The nanobody in this design covers a surface made largely of strands and loops on a MoaD/ThiS family protein from a Planctomycetaceae bacterium. Nonpolar side chains lie across the strands, with polar and charged groups around them. Every structure and outcome here is a prediction, with no affinity measurement behind it.

Target: MSITVEFFGLARKRAGVASIEIDAHTIGTAFDVLESLLPKWADACLDDGHLKRSFLANVNSRTFVNDRNQPLQDGDHLLILAADVGG

Starting nanobody: QVQLQESGGGLVQAGGSLRLSCTTSGLTLSVDILSWFRQAPGEEREFVGAIDVSDGKADYADSVKGRFTISRDNAKNTFYLQMNSLKTEDTAVYYCAAVQFSEDDTRELDEYWGQGTQVTVSS

This is the structural model for those sequences.
Amino acid sequence: MSITVEFFGLARKRAGVASIEIDAHTIGTAFDVLESLLPKWADACLDDGHLKRSFLANVNSRTFVNDRNQPLQDGDHLLILAADVGG
Amino acid sequence: QVQLQESGGGLVQAGGSLRLSCTTSGLTLSVDILSWFRQAPGEEREFVGAIDVSDGKADYADSVKGRFTISRDNAKNTFYLQMNSLKTEDTAVYYCAAVQFSEDDTRELDEYWGQGTQVTVSS
């Protein structure tokens, strides 16, 4: 299962890339994989395997998600949004 | 019943400007984050930008940075998307989406979507 994770705002700054392709079947697995691959992003954006308050996840520009068990499909786009202060 | 309503769409020539509005109706909605998305015919919906209501800071997709600005009317629950230097590739239906975090648990959220407003940019 290959999904594309796209980062915005502070999430993008801390990830160091605009996007990354990963293998994940759920939102929670995606966060766990991202924590392993992008520890600086995870330090800034995750708390105990969940997004911190200032960040949002959205699937395919259609659904905001906060449930780690939310399934993902092959080819999904996972957006990590951060409307943060000044960068 | 809470609904978002976009308005201000229309036909404009390339290089022109439009301002879209996103207004709540019905119940008072405490918006934490307001986002704009768009979808061109035959394309996937894409992120345009979002504003964090608590501090007024916004972020934008690369394709619109420097051309689009999200703002809020402090006196009303109305949000704007100012679109300048419009290009034909900006032609799309534009949607606003509001997110409200739960008072008890910020890991819970409610989302609300508008019905969309058409923007057509002619060359």

Numbering runs sequentially along each chain and follows no antibody scheme. Mutations are always in the nanobody, and each mutant is built on the best design so far and compared with it.

At the start, the nanobody's framework residues Phe37 and Trp113, with Val99 and Leu109 of its CDR3 loop, gather around target Phe64. Framework Phe47 lies against target Phe8 and Leu81, while CDR2 sits by target Ala83 and Asp84.

## Mutant 1: positions 57 and 101

With arginine in place of Lys57 in CDR2 and leucine in place of Phe101 in CDR3, predicted binding is unchanged. Arg57 adds a salt bridge to target Asp84, which the lysine only rests against. Residue 101 moves from target Leu56 to Arg53, and nanobody Ser102 gains a backbone hydrogen bond to that arginine. These contacts bring no net gain, and the starting design stays.

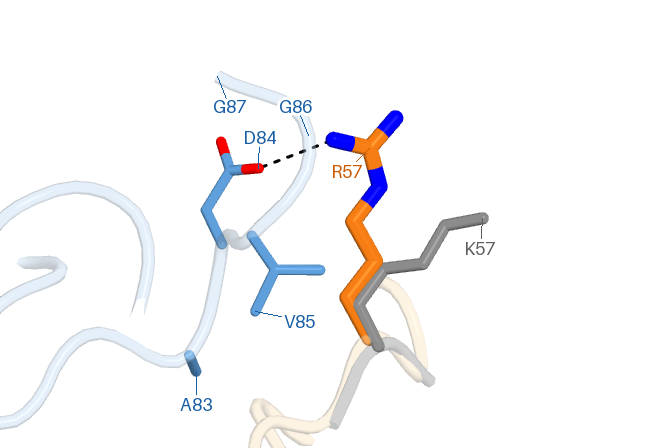
Arginine in place of Lys57 near target Ala83 to Gly87, with the old side chain gray, the new one orange and target residues blue. In every panel, a dashed line is a polar contact in that particular model; the description keeps to bonds found in a majority of the models.

## Mutant 2: positions 99 and 107

Phenylalanine in place of Val99 and serine in place of Arg107, both in CDR3, are predicted to destabilize the complex severely. Val99 sits against target Leu56 and Phe64, while Arg107 touches target His50 and makes a backbone hydrogen bond to Asn66. The mutant has no reliable docked position. Crowding by the ring or loss of the long arginine could be responsible.

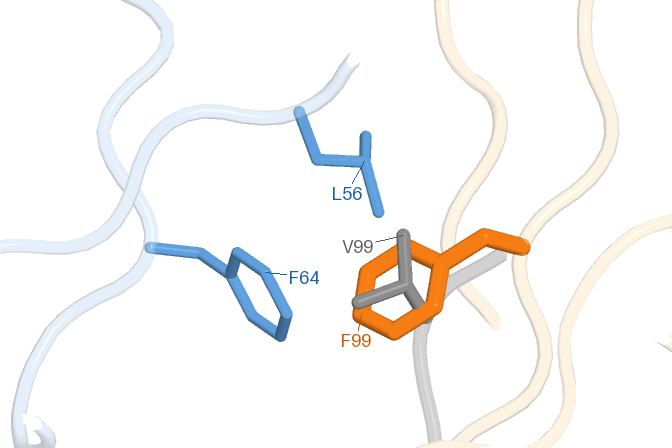
Phenylalanine in place of Val99, with target Leu56 and Phe64.

## Mutant 3: position 52

Asparagine in place of Asp52 in CDR2 comes out level in the prediction. The neutral amide keeps the contact with target Ala83 and reaches Asp84, hydrogen bonding to its backbone. Nanobody Lys57 meanwhile loses Asp84, so one contact may simply replace another. The mutation is not kept.

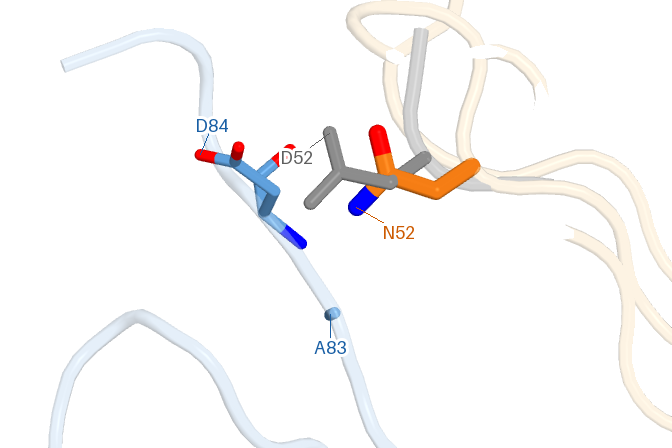
Asparagine in place of Asp52, beside target Ala83 and Asp84.

## Mutant 4: position 55

Serine in place of Asp55 in CDR2 leaves the modelled interface about as good as before. Either side chain only grazes target Asp84, which probably explains why removing the charge matters so little. Nearby, nanobody Asp52 takes over from Lys57 against Asp84. The starting design remains the reference.

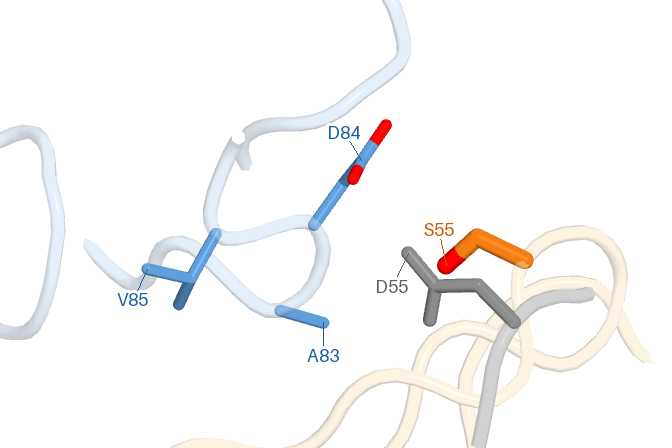
Serine in place of Asp55, near target Ala83, Asp84 and Val85.

## Mutant 5: positions 33 and 111

Given glutamine in place of Ile33 in CDR1 and glutamine in place of Glu111 in CDR3, the nanobody is more likely to bind, by the model. Gln33 keeps the contact with target Leu56 and extends to Ala83. Gln111, like the glutamate, lies against target Phe64 and hydrogen bonds to its backbone. The longer reach at 33 or the loss of charge at 111 may help, but the two cannot be separated. This becomes the best design so far.

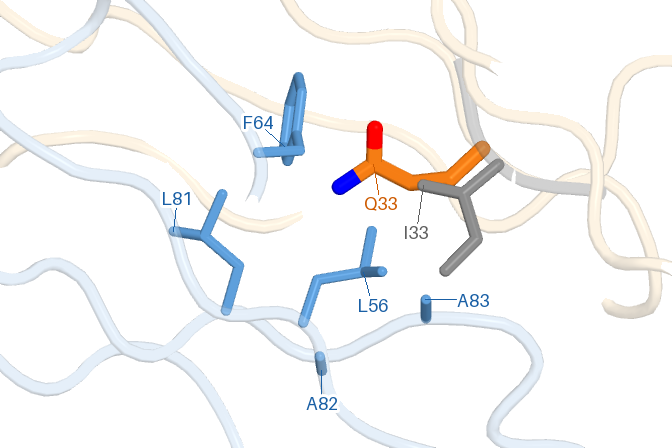
Glutamine in place of Ile33, with target Leu56, Phe64 and Leu81 to Ala83.

## Mutant 6: positions 97 and 111

Tryptophan in place of Ala97 and isoleucine in place of Gln111, both in CDR3, come out far behind in the prediction. Ala97 only brushes target Phe64, and Gln111 bonds to that residue's backbone. No dependable complex emerges for the mutant. A large ring may not fit at 97, and isoleucine offers no polar group at 111.

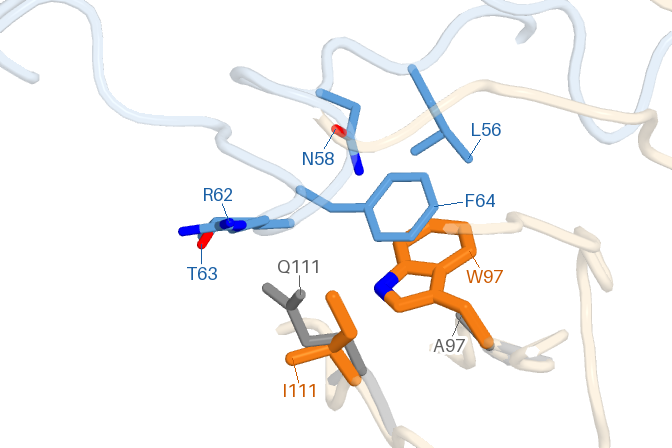
Isoleucine in place of Gln111 and tryptophan in place of Ala97, overlaid on the earlier pose near target Leu56, Asn58 and Arg62 to Phe64.

## Mutant 7: positions 55 and 59

With glutamate in place of Asp55 and glycine in place of Asp59, both in CDR2, predicted binding is sharply reduced. Asp59 rests on target Phe8 and Gly9 and hydrogen bonds to the Gly9 backbone. Glycine trades all this for a backbone bond to target Ala83. Glu55 finds no stable partner, but Asp55 hardly has one either, so the missing side chain at 59 is the likelier cause.

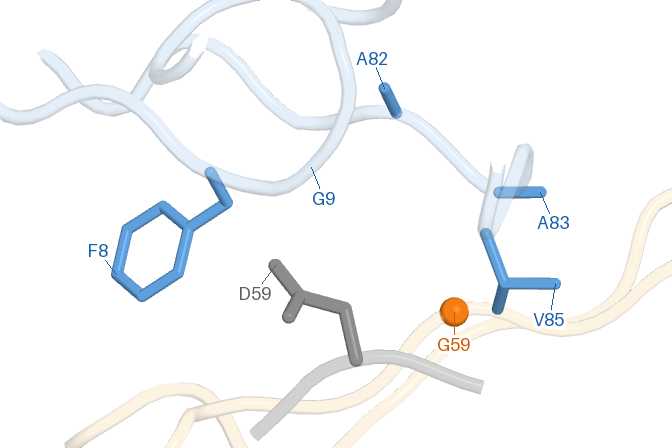
Glycine in place of Asp59, with target Phe8, Gly9, Ala82, Ala83 and Val85.

## Mutant 8: position 111

Leucine in place of Gln111, by itself, makes the nanobody far less likely to bind, by the model. Glutamine both touches target Phe64 and bonds to its backbone, whereas with leucine the nanobody cannot be placed with confidence. A nonpolar group may be poorly tolerated against that polar backbone, which would also fit mutant 6.

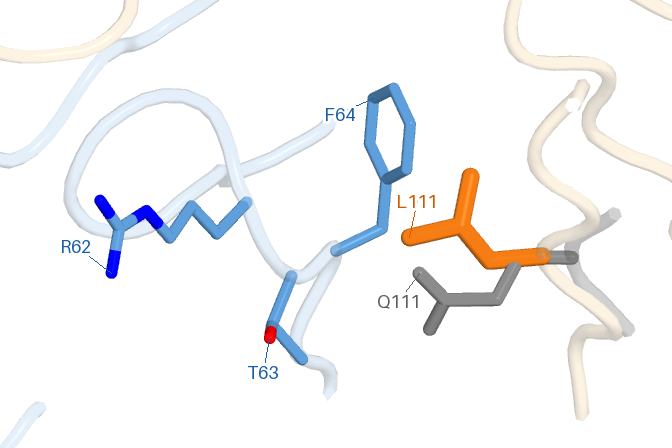
Leucine in place of Gln111, overlaid on the earlier pose beside target Arg62, Thr63 and Phe64.

## Mutant 9: positions 33 and 54

With isoleucine in place of Gln33 in CDR1 and leucine in place of Ser54 in CDR2, the modelled interface deteriorates. Ile33 retains target Leu56 but no longer reaches Ala83. The nanobody's Ser54 hydrogen bonds to target Asp84, while leucine makes no lasting contact. Either loss along this target loop could explain the result.

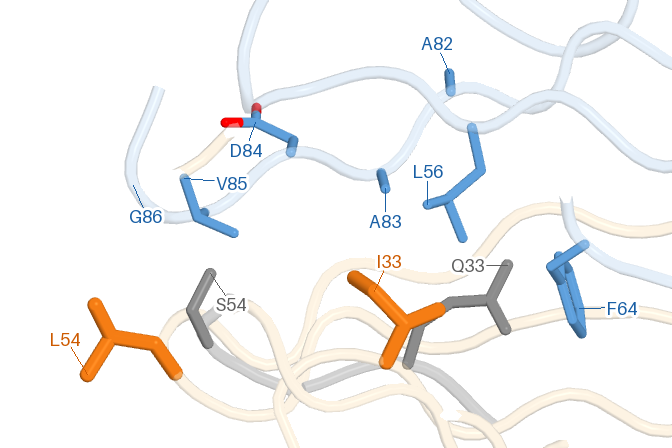
Isoleucine in place of Gln33 and leucine in place of Ser54, with target Leu56, Phe64 and Ala82 to Gly86.

## Mutant 10: positions 33 and 52

Leucine in place of Gln33 and valine in place of Asp52 leave predicted binding essentially unchanged. Leu33 keeps target Leu56 and swaps Ala83 for Phe64. Val52 covers target Ala83 and Asp84 without setting one negative charge beside another, but nanobody Asp59 loses its bond to target Gly9. Gains and losses may cancel, and mutant 5 remains the best design so far.

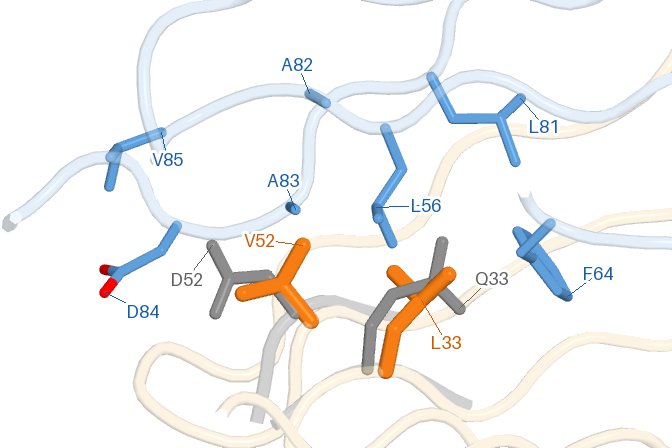
Leucine in place of Gln33 and valine in place of Asp52, with target Leu56, Phe64 and Leu81 to Val85.

## Mutant 11: positions 55 and 109

Tyrosine in place of Asp55 and valine in place of Leu109 are predicted to destabilize the complex greatly. The nanobody docks differently: residue 55 goes from skimming target Gly87 to lying on Arg12 and Ala18, and residue 109 leaves target Asn66 for the target's Ser54. These contacts describe another binding mode and do not reveal which mutation upsets the original.

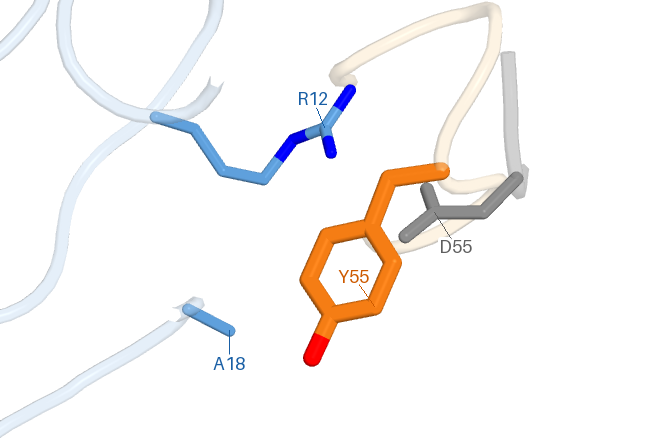
Tyrosine in place of Asp55 by target Arg12 and Ala18, with the old nanobody overlaid on the new pose.

## Mutant 12: positions 35 and 52

Proline in place of Ser35 in CDR1 and lysine in place of Asp52 come out behind in the prediction. Pro35 presses on target Phe64, which serine scarcely meets, and Lys52 turns repulsion from target Asp84 into a salt bridge. However, nanobody Arg107 loses target His50 and Asn66. Proline, lacking a backbone NH, may disturb the nanobody's strand, though neither mutation is tested alone.

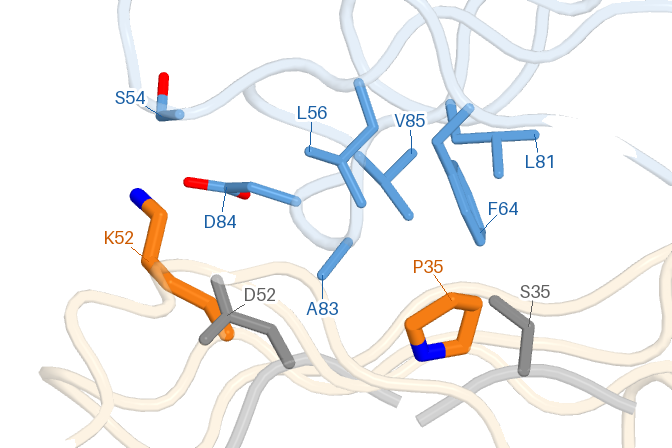
Lysine in place of Asp52 and proline in place of Ser35, with target Leu56, Phe64, Leu81 and Ala83 to Val85.

## Mutant 13: positions 97 and 107

Predicted binding is greatly reduced by arginine in place of Ala97 together with leucine in place of Arg107. The model finds no convincing arrangement, so the original arginine's hold on target His50 and Asn66 has no visible replacement. That loss may matter, as may forcing a long, charged side chain in beside target Phe64.

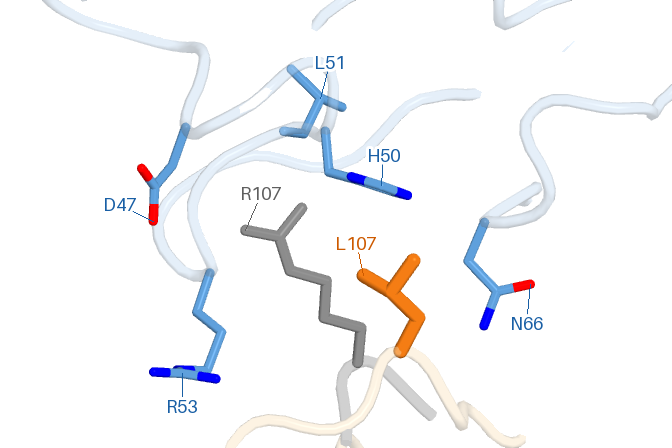
Leucine in place of Arg107, overlaid on the earlier pose near target His50, Arg53 and Asn66.

## Mutant 14: position 97

Tyrosine in place of Ala97 comes out far behind in the prediction. Alanine makes only a glancing contact with target Phe64, yet tyrosine leaves no trustworthy pose. Together with the tryptophan and arginine mutants, this single mutation suggests that there is little room here: a light contact need not mean an empty pocket.

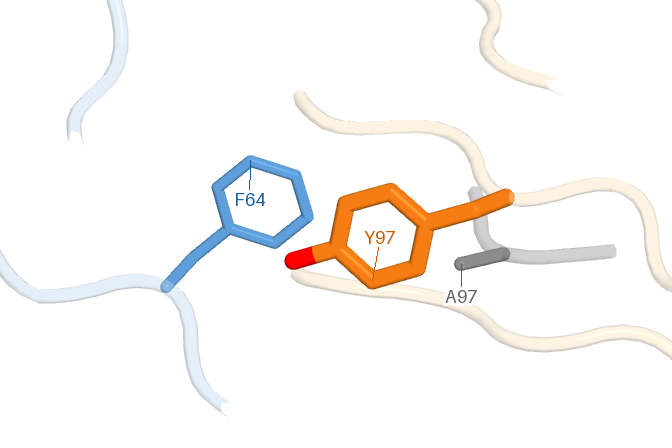
Tyrosine in place of Ala97, with target Phe64.

## Mutant 15: positions 52 and 109

With isoleucine in place of Asp52 and phenylalanine in place of Leu109, the modelled interface improves. Ile52 removes the like charge beside target Asp84 and extends its contacts to Ala82. Leu109 touches target Asn66, whereas the ring also spans Leu56, Phe64 and Val65. Broader nonpolar burial plausibly explains the gain, which belongs to the pair and comes despite nanobody Asp59 losing its bond to target Gly9. Both mutations are carried forward.

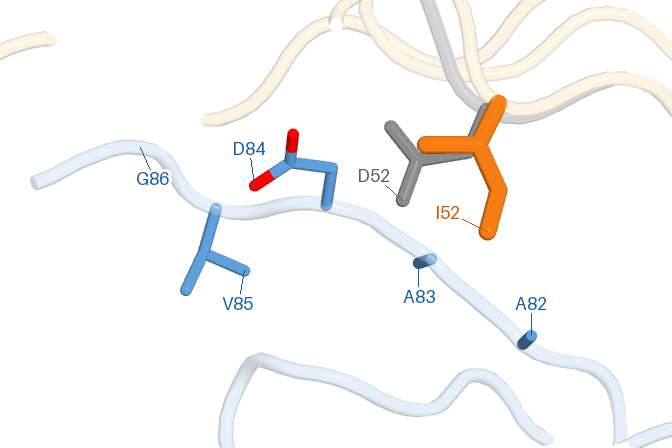
Isoleucine in place of Asp52, along target Ala82 to Gly86.

## Mutant 16: position 101

Leucine in place of Phe101 is predicted to stabilize the complex. The smaller side chain leaves target Leu56, keeps Ala83 and gains Arg53 and Asp84, while nanobody Ser102 forms a backbone hydrogen bond to Arg53. The same mutation brings no gain alongside Arg57 in mutant 1, so its value seems to depend on context, perhaps because Phe109 now covers target Leu56. This is the new best design so far.

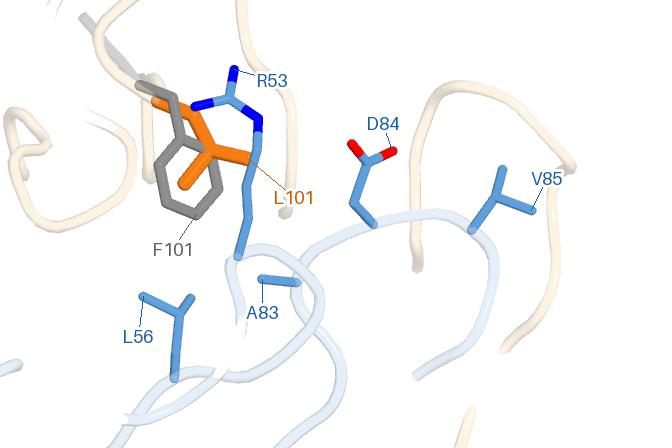
Leucine in place of Phe101, among target Arg53, Leu56 and Ala83 to Val85.

## Mutant 17: position 59

With leucine in place of Asp59, the modelled interface deteriorates badly. Residue 59 leaves target Phe8 for Ser61, Leu79 and Leu81, and the whole nanobody shifts. Its Gln33, Arg45 and Ile52 lose target Ala83, Arg62 and Ala82, respectively. Leucine may be drawn toward the nonpolar strands at the expense of the wider fit. As in mutant 7, aspartate appears to help position the nanobody.

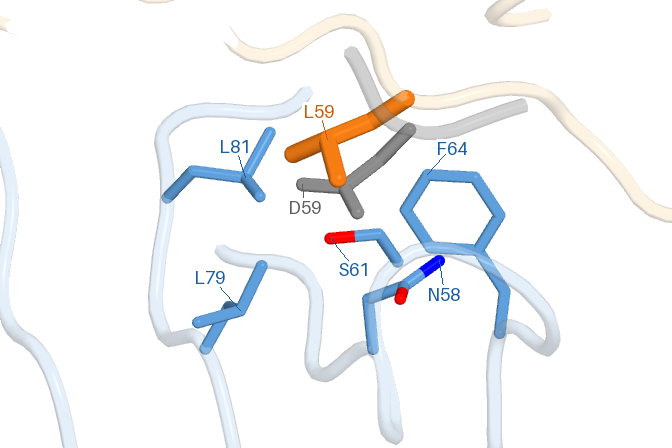
Leucine in place of Asp59 near target Ser61, Leu79 and Leu81, with the old nanobody overlaid on the shifted pose.

## Mutant 18: position 111

Serine in place of Gln111 leaves the nanobody about as likely to bind, by the model. Glutamine here hydrogen bonds to target Thr63 and the Phe64 backbone; serine keeps only a contact with Phe64. Those bonds therefore seem dispensable, and the trouble with leucine and isoleucine is more probably their nonpolar, branched bulk. Gln111 is retained.

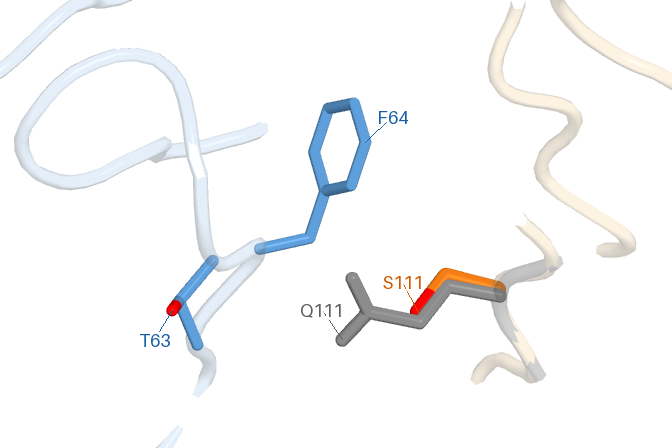
Serine in place of Gln111, beside target Thr63 and Phe64.

## Mutant 19: position 106

Serine in place of Thr106 in CDR3 makes no appreciable difference to predicted binding. Threonine leans on target Arg53, while serine makes a backbone hydrogen bond to it. The two interactions appear interchangeable, and Thr106 stays.

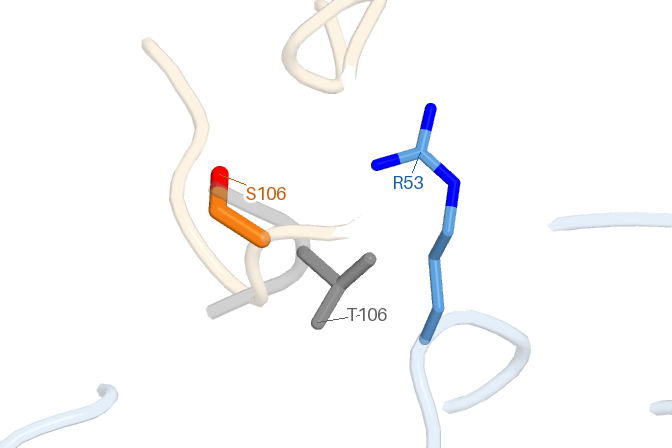
Serine in place of Thr106, next to target Arg53.

The best design overall is mutant 16, which comes out far ahead of the start in the prediction and has a confidently modelled interface. It carries Gln33, Ile52, Leu101, Phe109 and Gln111.

Final nanobody: QVQLQESGGGLVQAGGSLRLSCTTSGLTLSVDQLSWFRQAPGEEREFVGAIIVSDGKADYADSVKGRFTISRDNAKNTFYLQMNSLKTEDTAVYYCAAVQLSEDDTREFDQYWGQGTQVTVSS

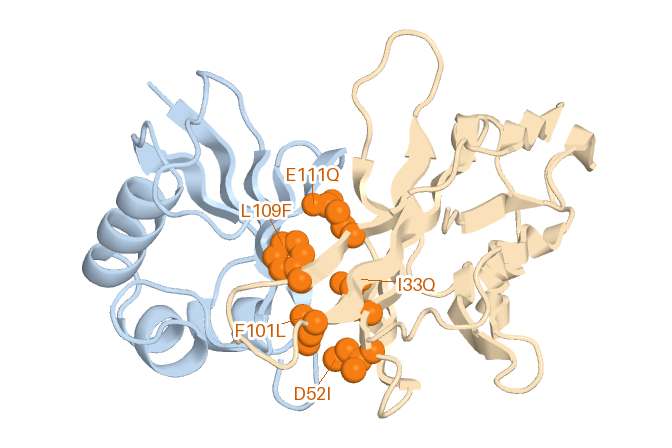
The whole final complex, with the target pale blue, the nanobody pale orange and side chains that differ from the start as orange spheres.

The predictions favor close nonpolar cover of target Leu56 and Phe64, supplied by nanobody Phe37, Val99, Phe109 and Trp113. Nanobody Phe47 covers target Phe8, Leu79 and Leu81, while Gln39 hydrogen bonds to target Arg62 and Asp62 forms a salt bridge with target Arg12. These framework residues are never varied, so their importance is inferred from contacts alone.

Along target Ala82 to Asp84, the favored nanobody has uncharged side chains: glutamine at 33 and isoleucine at 52, each adopted as part of a pair, and leucine at 101, which also reaches target Arg53. Mutants adding a salt bridge to target Asp84 show no predicted gain.

The model prefers nanobody position 97 small, 111 polar and 59 left as aspartate. Arg107 is prudent to keep, though it is only replaced alongside other mutations. The clearest things to avoid are bulk at 97, branched nonpolar side chains at 111, and a leucine at 59, with which the modelled nanobody slides out of position.